# Fitting a minibinder to a Weeksella FMN reductase

The binder covers a helical stretch and neighboring loops on the NADPH-dependent FMN reductase from Weeksella, a surface that mixes hydrophobic and charged side chains. Every structure and binding outcome here is predicted, and none has been measured.

Target sequence: MKVLLFNGALDRRENSVSERICKYFQTQLTQKNIEATIFNIAESNIPILDFSIKETPREVLEMNKIFVETDLQIWFTPLYHGSLTGAMKNAIDWLEISAKLPRPYLTGKRIGLVSWADGMQAMQGINAMESIVKALRAWPLPYSVPVQRPDLFTENQEINAKYETRFKLLIDVLLEGPNQIG

Starting binder, 70 residues: SKERLKEYFKEALEKLEKALKKEDEKTVRKTVSILMLFYLSLPEDFKEDEEKYKELKKKAFEYLEKKEKE

In silico complex, binder last:
């Protein structure tokens, strides 16, 4: 069982919000003996979408291979101008090269969603990603985590218990799905 | 390198053939998908294993179509 942690954030600082959240999810999944791979858009070198290119870029092929190999995913984005990051959207648009595969795009995948903003607007990032996930034939989880960034960390720089509980619930919903609702 | 891509392609062909014999649906679906992606980047003069690829791809799609009907 593998999980993709698809990180749309552009901030690569060691203690950035995206780094802290993605590492938290990776640690939690590893403690459950589940392989979790982080894919960072900021380091991916995915070019601007361009179908006139003769050969598909290697970076695009590697990303698509990772998506083929992972049926369970969690997507992460800060809120940029009411939506996910433009770099993340551009990378997602390259999934078009999967159109002819046995399961095109994101067909049949289960995808959890996490977004953060300074205020109450983080749900806008969740809604934007959910629209994309559905358009690409995936199953967004019935539970997502919008994060108010100022509330994420305690004064001791630990993830606030409120958000830790929510992140753990998202993981439980991702891994076990409807059969946990008994 | 091109030689390294060809080696990965051959290894994936062998993996697909084994998965078809074992009727390992998940491996068949993922491996044929990866082969199709790699085929997009193979050099235009690549002809080694092309007939084997086409044969196994056809078998994989036929197998997967049967499994979806069950």
């Amino acid at each position: 069982m593998k999980v993709l942690l698809f990180n749309g954030a552009l901030d690569r600082r060691e203690n950035s919000v995206s780094e802290r959240i993605c590492k938290y999810f990776q640690t939690q999944l590893t403690q459950k003996n589940i392989e979790a791979t982080i894919f960072n858009i900021a380091e991916s070198n995915i070019p601007i979408l361009d179908f006139s290119i003769k050969e598909t870029p290697r970076e695009v092929l590697e990303m698509n291979k990772i998506f083929v190999e992972t049926d369970l995913q969690i997507w992460f984005t800060p809120l940029y101008h009411g939506s996910l990051t433009g770099a993340m959207k551009n990378a997602i648009d390259w999934l078009e090269i999967s159109a002819k595969l046995p399961r095109p795009y994101l067909t049949g995948k289960r995808i959890g969603l996490v977004s953060w903003a300074d205020g109450m607007q983080a749900m806008q990032g969740i809604n934007a990603m959910e629209s994309i996930v559905k358009a690409l034939r995936a199953w967004p989880l019935p539970y997502s985590v919008p994060v108010q960034r100022p509330d994420l960390f305690t004064e001791n720089q630990e993830i606030n218990a409120k958000y830790e509980t929510r992140f753990k619930l998202l993981i439980d919903v991702l891994l076990e799905g409807p059969n946990q609702i008994g | 390198s091109k030689e390294r891509l060809k080696e990965y392609f051959k290894e994936a062909l062998e993996k697909l053939e084994k998965a078809l014999k074992k009727e390992d649906e998940k491996t068949v679906r993922k491996t044929v998908s990866i082969l199709m992606l790699f085929y997009l980047s193979l050099p235009e003069d690549f002809k080694e294993d092309e007939e084997k690829y086409k044969e196994l791809k056809k078998k994989a799609f036929e197998y997967l179509e049967k499994k979806e009907k069950e």

Each mutant is made from, and compared with, the best design so far, called the parent. Mutations are always in the binder and come in groups, so their individual effects remain inferences.

## The middle of the binder's second helix

What follows from Leu37 to Phe, Leu40 to Tyr and Phe61 to Ser? The prediction is a large loss, with no reliable binding arrangement. In the parent, both leucines touch target Ile97, and Phe61, on the third helix, rests against target Pro102. Rings may crowd the first site while serine leaves the second poorly covered.

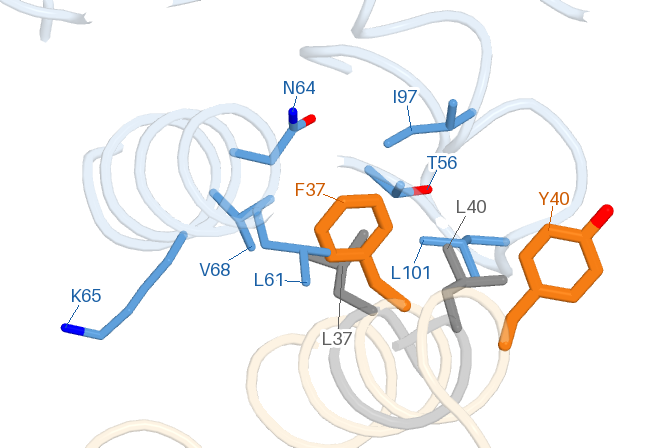
Leu37 to Phe and Leu40 to Tyr near target Leu61 and Ile97, with old side chains gray, new ones orange and target residues blue. Here and below, any dashes link polar atoms that lie close in one sampled model; the text follows the consensus of the predictions, so the two can differ.

How do Lys30 to Ile, Leu37 to Ala and Phe61 to Ile fare? They come out far behind in the prediction, which cannot place the binder confidently. Isoleucine cannot keep Lys30's salt bridge to target Asp71, and alanine is probably too short to span target Asn64, Ile97 and Leu101 as Leu37 does.

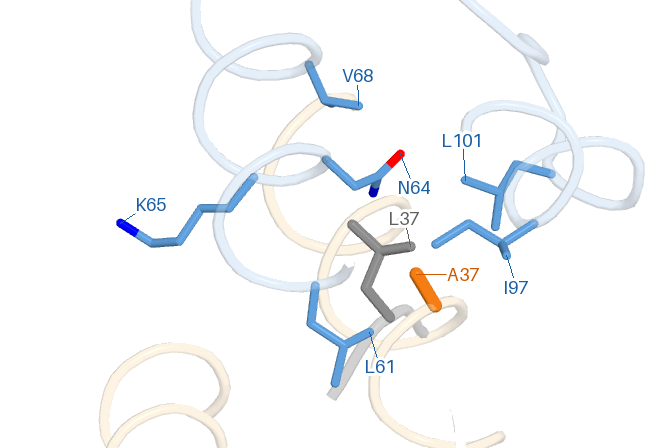
Leu37 to Ala beside target Asn64, Ile97 and Leu101.

What about Lys26 to Leu, Lys30 to Val and Leu37 to Lys? This mutant is computed to be strongly unfavorable, and its placement is uncertain. It removes two positive charges near target Asp71 and puts one into a largely hydrophobic contact, where shedding water would be costly.

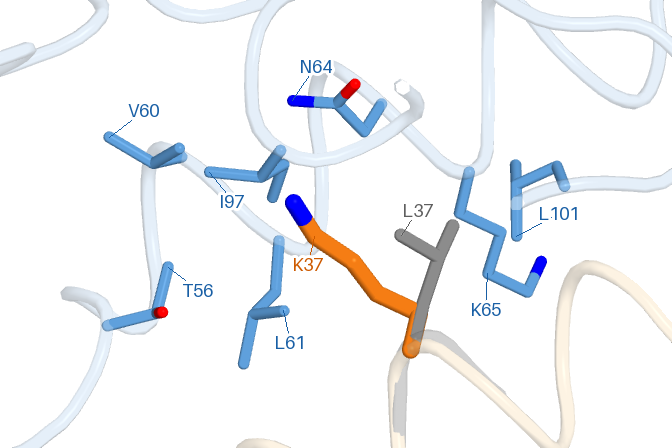
Leu37 to Lys, overlaid on the parent's pose, near target Ile97 and Leu101.

What happens with Ser33 to Thr, Ile34 to Asn and Met36 to Ser? A large predicted loss follows, with no dependable pose. The parent's Ile34 lies against target Lys65 and Glu69, and its Met36 against target Leu101. Polar replacements offer less hydrophobic surface, while threonine may crowd Ser33's spot by target Val68.

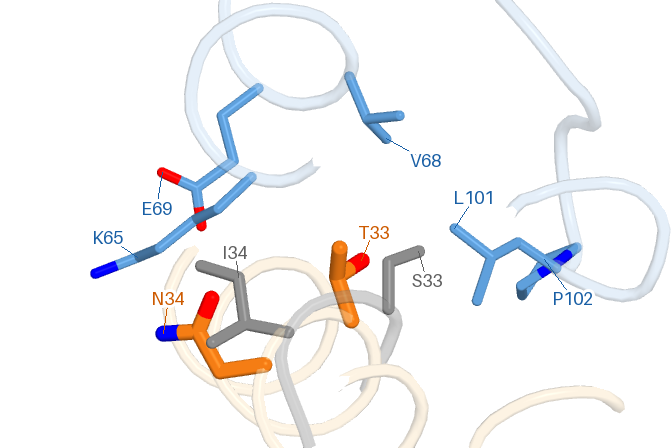
Ser33 to Thr and Ile34 to Asn near target Lys65, Val68 and Leu101.

Where do Ile34 to Ala, Leu37 to Asn and Phe61 to His lead? The mutant falls far behind in the prediction and finds no convincing fit. All three positions become less hydrophobic, plausibly weakening the packing from target Lys65 across Ile97 to Pro102.

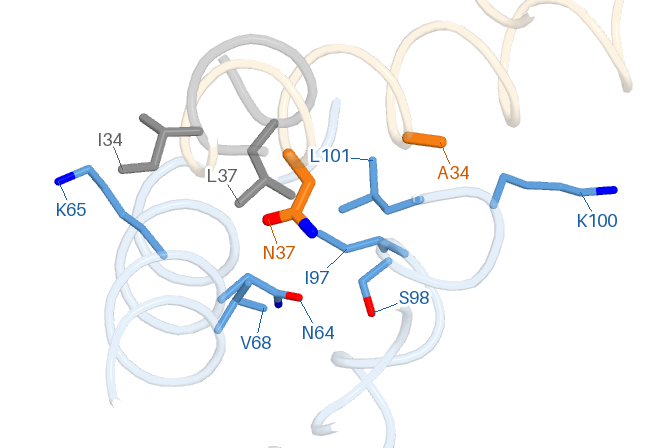
Leu37 to Asn and Ile34 to Ala near target Lys65 and Ile97.

How does the binder respond to Lys30 to Met, Ile34 to Glu and Met36 to Leu? The result is computed to be very unfavorable, without a trustworthy pose. Methionine gives up the salt bridge to target Asp71, and glutamate brings negative charge to where Ile34 meets target Glu69, a possible repulsion.

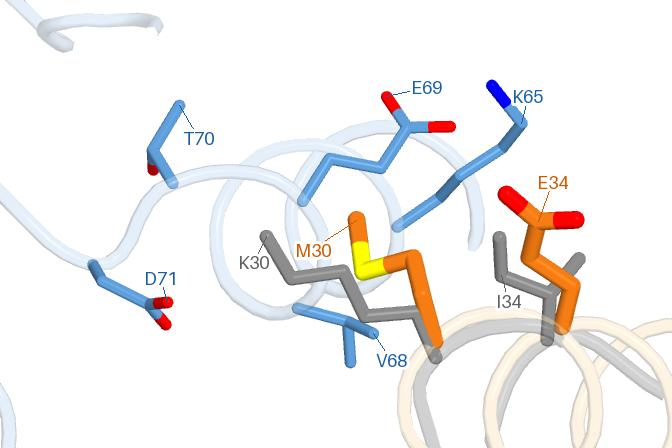
Ile34 to Glu and Lys30 to Met, overlaid on the parent's pose, near target Glu69 and Asp71.

What is the effect of Arg29 to Phe, Leu37 to Asn and Phe38 to Val? The predicted loss is large, and the binder's position is unresolved. Removing Arg29 should ease repulsion from target Arg103, but a polar residue at 37 and less cover for target Lys65 at 38 may outweigh that.

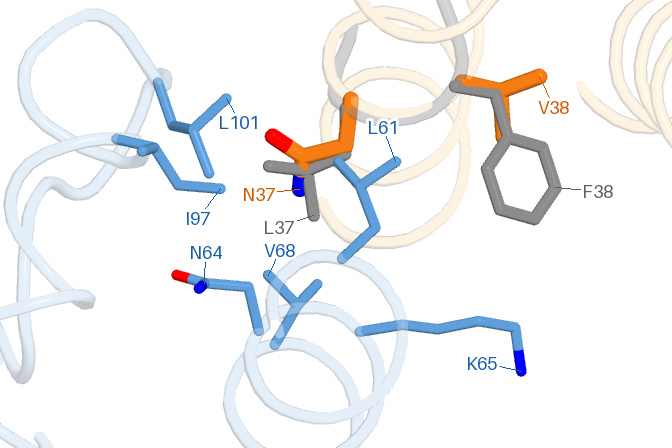
Leu37 to Asn and Phe38 to Val, overlaid on the parent's pose, near target Lys65 and Ile97.

And Ser33 to Asp, Met36 to Trp and Leu37 to Phe? These come out far behind, with no confidently predicted complex. All three original residues touch target Leu101, and a charge plus two bulky rings may fit poorly around it.

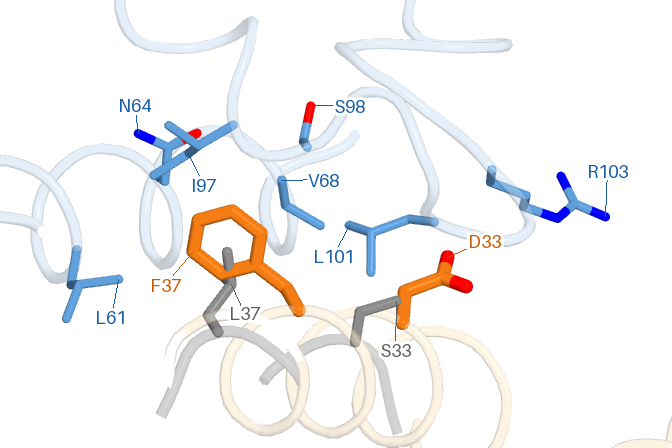
Leu37 to Phe and Ser33 to Asp near target Val68 and Leu101.

What comes of Ser33 to Ala, Leu37 to Met and Phe61 to Tyr? They bring a large predicted loss, and the binder shifts. Ala33 only grazes target Val68 and Leu101, while Met37 keeps target Asn64 and Ile97 but loses Leu101. Tyr61 still meets target Pro102. A new salt bridge from binder Lys2 to target Glu55 apparently cannot compensate.

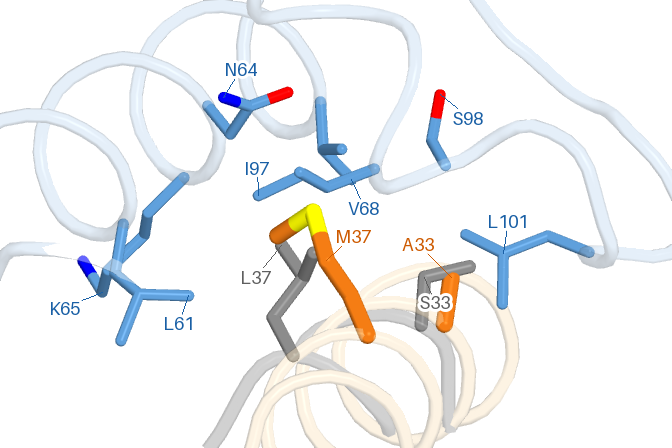
Leu37 to Met and Ser33 to Ala near target Val68, Ile97 and Leu101.

How do Val32 to Thr, Ser33 to Ile and Leu37 to Tyr compare? The mutant comes out behind in the prediction and docks differently. Position 32 loses target Pro102, Ile33 moves to the area around target Leu169 and Val173, and Tyr37 hydrogen-bonds to that valine's backbone. The larger side chains may not suit the original site.

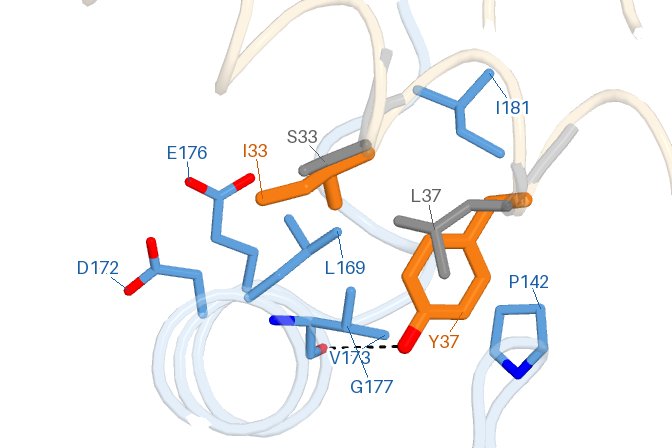
Leu37 to Tyr and Ser33 to Ile near target Leu169 and Val173, with the parent overlaid on the mutant's pose.

What do Lys30 to Tyr, Leu37 to Met and Leu64 to Glu do? They are computed to be strongly unfavorable, leaving no credible pose. Tyrosine cannot form the salt bridge to target Asp71, and a charged glutamate is probably a poorer partner than leucine for target Pro102.

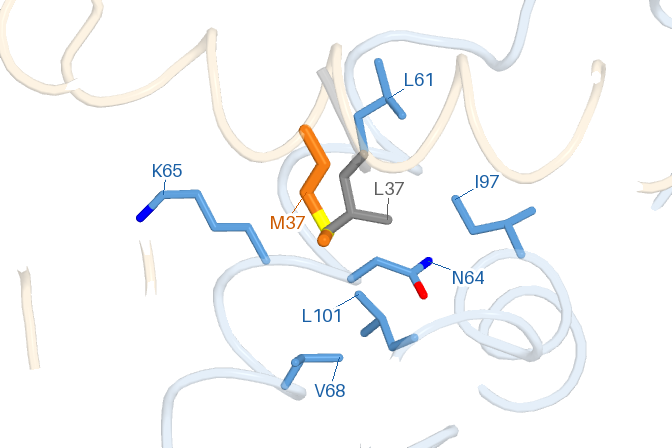
Leu37 to Met near target Asn64, Ile97 and Leu101.

## The ends of the second helix and the adjoining loop

What results from Arg29 to Glu, Ser41 to His and Leu42 to Arg? This is a predicted gain, and the mutant becomes the parent. Glu29 turns a like-charge encounter with target Arg103 into a salt bridge. Ser41 only brushes target Leu61, whereas His41 packs against target Thr56 and Ile97 and hydrogen-bonds to the latter's backbone. In the loop, Leu42 has no lasting contact, but Arg42 pairs with target Glu55, touches Leu61 and bonds to the backbone of Thr56. Any of the three could contribute.

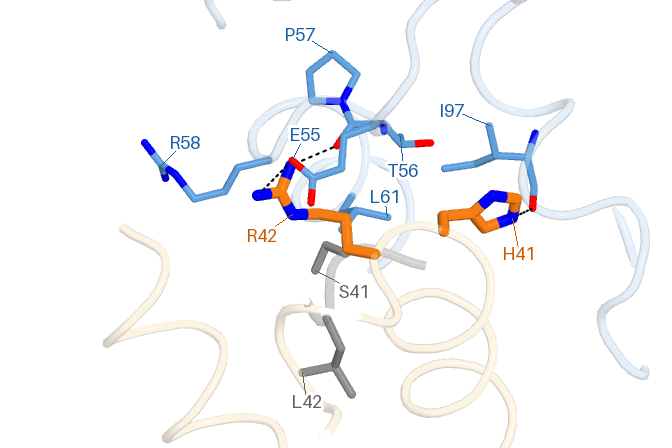
Leu42 to Arg and Ser41 to His near target Glu55, Thr56 and Ile97.

How do Met36 to Glu, Arg42 to Gln and Asp45 to Leu turn out? The prediction puts them far behind. Gln42 keeps the backbone bond to target Thr56 but loses the salt bridge to Glu55, and Glu36 keeps target Leu101 but loses Pro102. Removing Asp45's negative charge from beside target Glu55 seems insufficient to offset these changes.

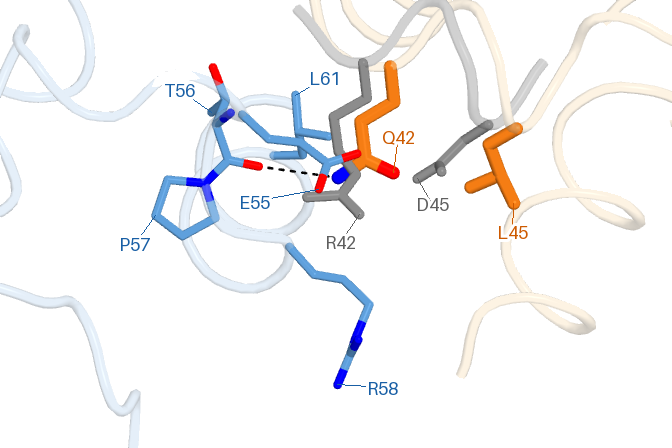
Arg42 to Gln and Asp45 to Leu near target Glu55, Thr56 and Arg58.

## The flanking helices and the interface rim

What of Leu40 to Lys, Phe61 to Met and Tyr63 to Phe? The mutant comes out ahead in the prediction and is carried forward. Position 40 still just skims target Lys100, Met61 keeps target Pro102, and position 63 stays off the interface. Elsewhere, binder Leu37 regains target Leu101, and His41 trades its hydrogen bond to target Ile97 for one to Thr56. Flexible methionine may help the binder settle, but no cause is clear.

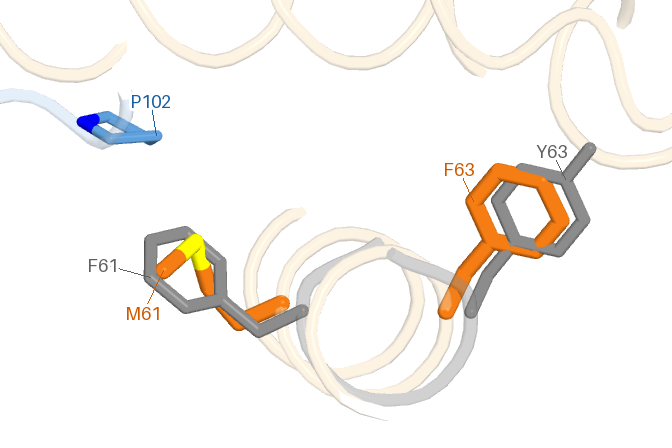
Phe61 to Met and Tyr63 to Phe, with target Pro102.

What is the outcome of Thr31 to Ser, Glu44 to Asp and Glu68 to Ala? The prediction is essentially unchanged, so the parent stays. None of these positions holds a steady target contact before or after. Binder Asp45 loses a salt bridge to target Arg58 and Leu37 swaps target Leu101 for Leu61, with little net effect.

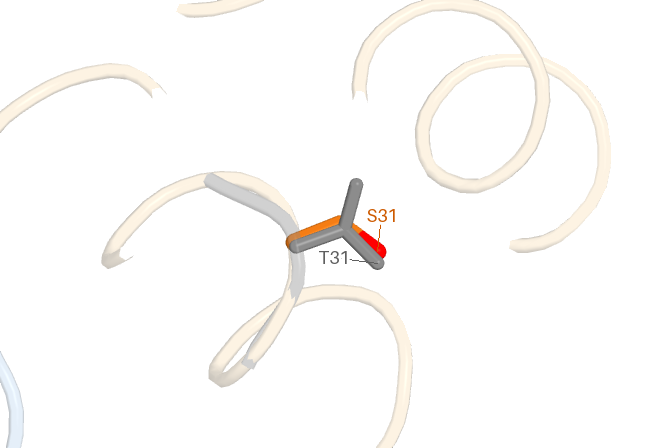
Thr31 to Ser, with no target residue close enough to draw.

Where does the binder stand with Glu29 to Phe, Arg42 to His and Met61 to Phe? It suffers a large predicted loss. Phe29 touches target Pro102 and Arg103, and His42 hydrogen-bonds to target Glu55, but both salt bridges are gone. Phe61 hardly reaches target Pro102. Packing and hydrogen bonds appear to be poor substitutes for those charge pairs.

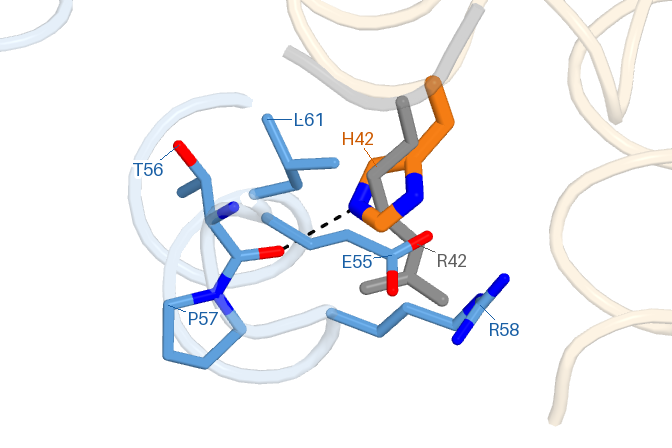
Arg42 to His near target Glu55, Thr56 and Arg58.

What follows from Leu16 to Ala, Ala19 to Gly and Asp49 to Phe? The set is computed to be favorable and gives the next parent. None of these residues, old or new, steadily touches the target. Binder Arg4 gains a salt bridge to target Glu62 while Leu37 loses target Leu101. That bridge also appears in the preceding mutant, so the contacts do not really explain the gain.

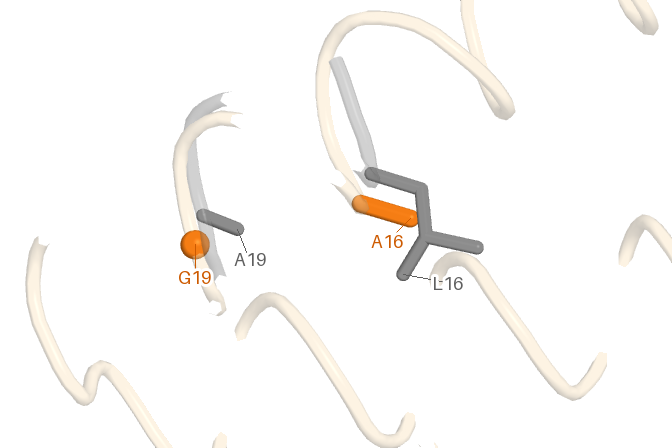
Leu16 to Ala and Ala19 to Gly, with no target residue close enough to draw.

How do Lys2 to Phe, Ser33 to Arg and Phe38 to Leu perform? They come out far behind in the prediction. Phe2 keeps the contact with target Arg58, but Leu38 loses target Lys65. Arg33 leaves target Leu101 and bonds to the backbone of Arg103, bringing positive charge near both that residue and target Lys109. Repulsion and crowding may contribute, as binder Lys30 and Ile34 also lose target Val68.

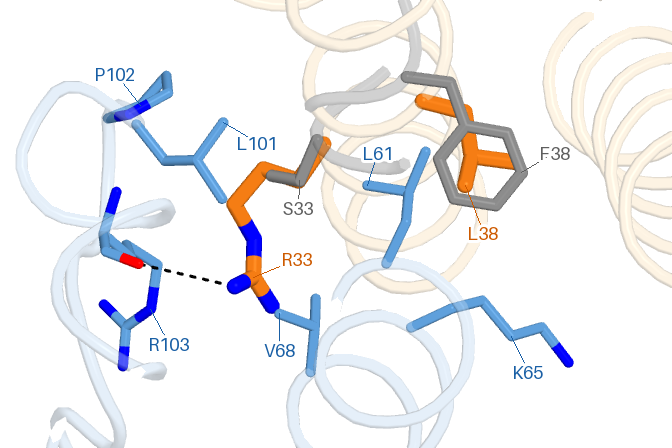
Ser33 to Arg and Phe38 to Leu near target Lys65, Val68 and Arg103.

## The whole interface

The best design keeps Glu29, His41 and Arg42, then Lys40, Met61 and Phe63, then Ala16, Gly19 and Phe49. It comes out far ahead of the start in the prediction, with a confidently modelled interface.

Final sequence: SKERLKEYFKEALEKAEKGLKKEDEKTVEKTVSILMLFYKHRPEDFKEFEEKYKELKKKAMEFLEKKEKE

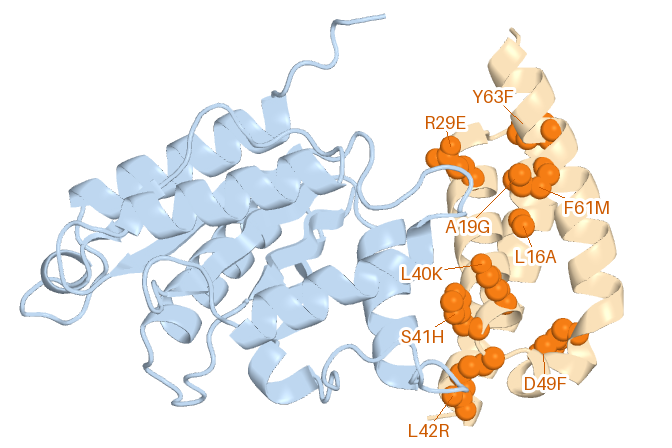
The final complex, with the target pale blue, the binder pale orange and side chains that differ from the start as orange spheres.

The predictions favor a hydrophobic center on the binder's second helix: Leu37 against target Leu61, Asn64 and Ile97, flanked by Ile34 and Phe38 over target Lys65, with a small Ser33 beside target Leu101. Binder Met36, Met61 and Leu64 supply nonpolar cover for target Pro102, and His41 adds packing and a hydrogen bond at target Thr56.

Around this center, they favor complementary charges: binder Glu29 for target Arg103, Lys26 and Lys30 for target Asp71, and Arg42 for target Glu55. Binder Arg4 and Asp45 also pair with target Glu62 and Arg58, though these seem less decisive. The predictions argue against replacing Leu37 or Ser33, shrinking Ile34 or Phe38, putting charge into the hydrophobic center, or neutralizing positions 29, 30 and 42, though none of these changes is tested alone.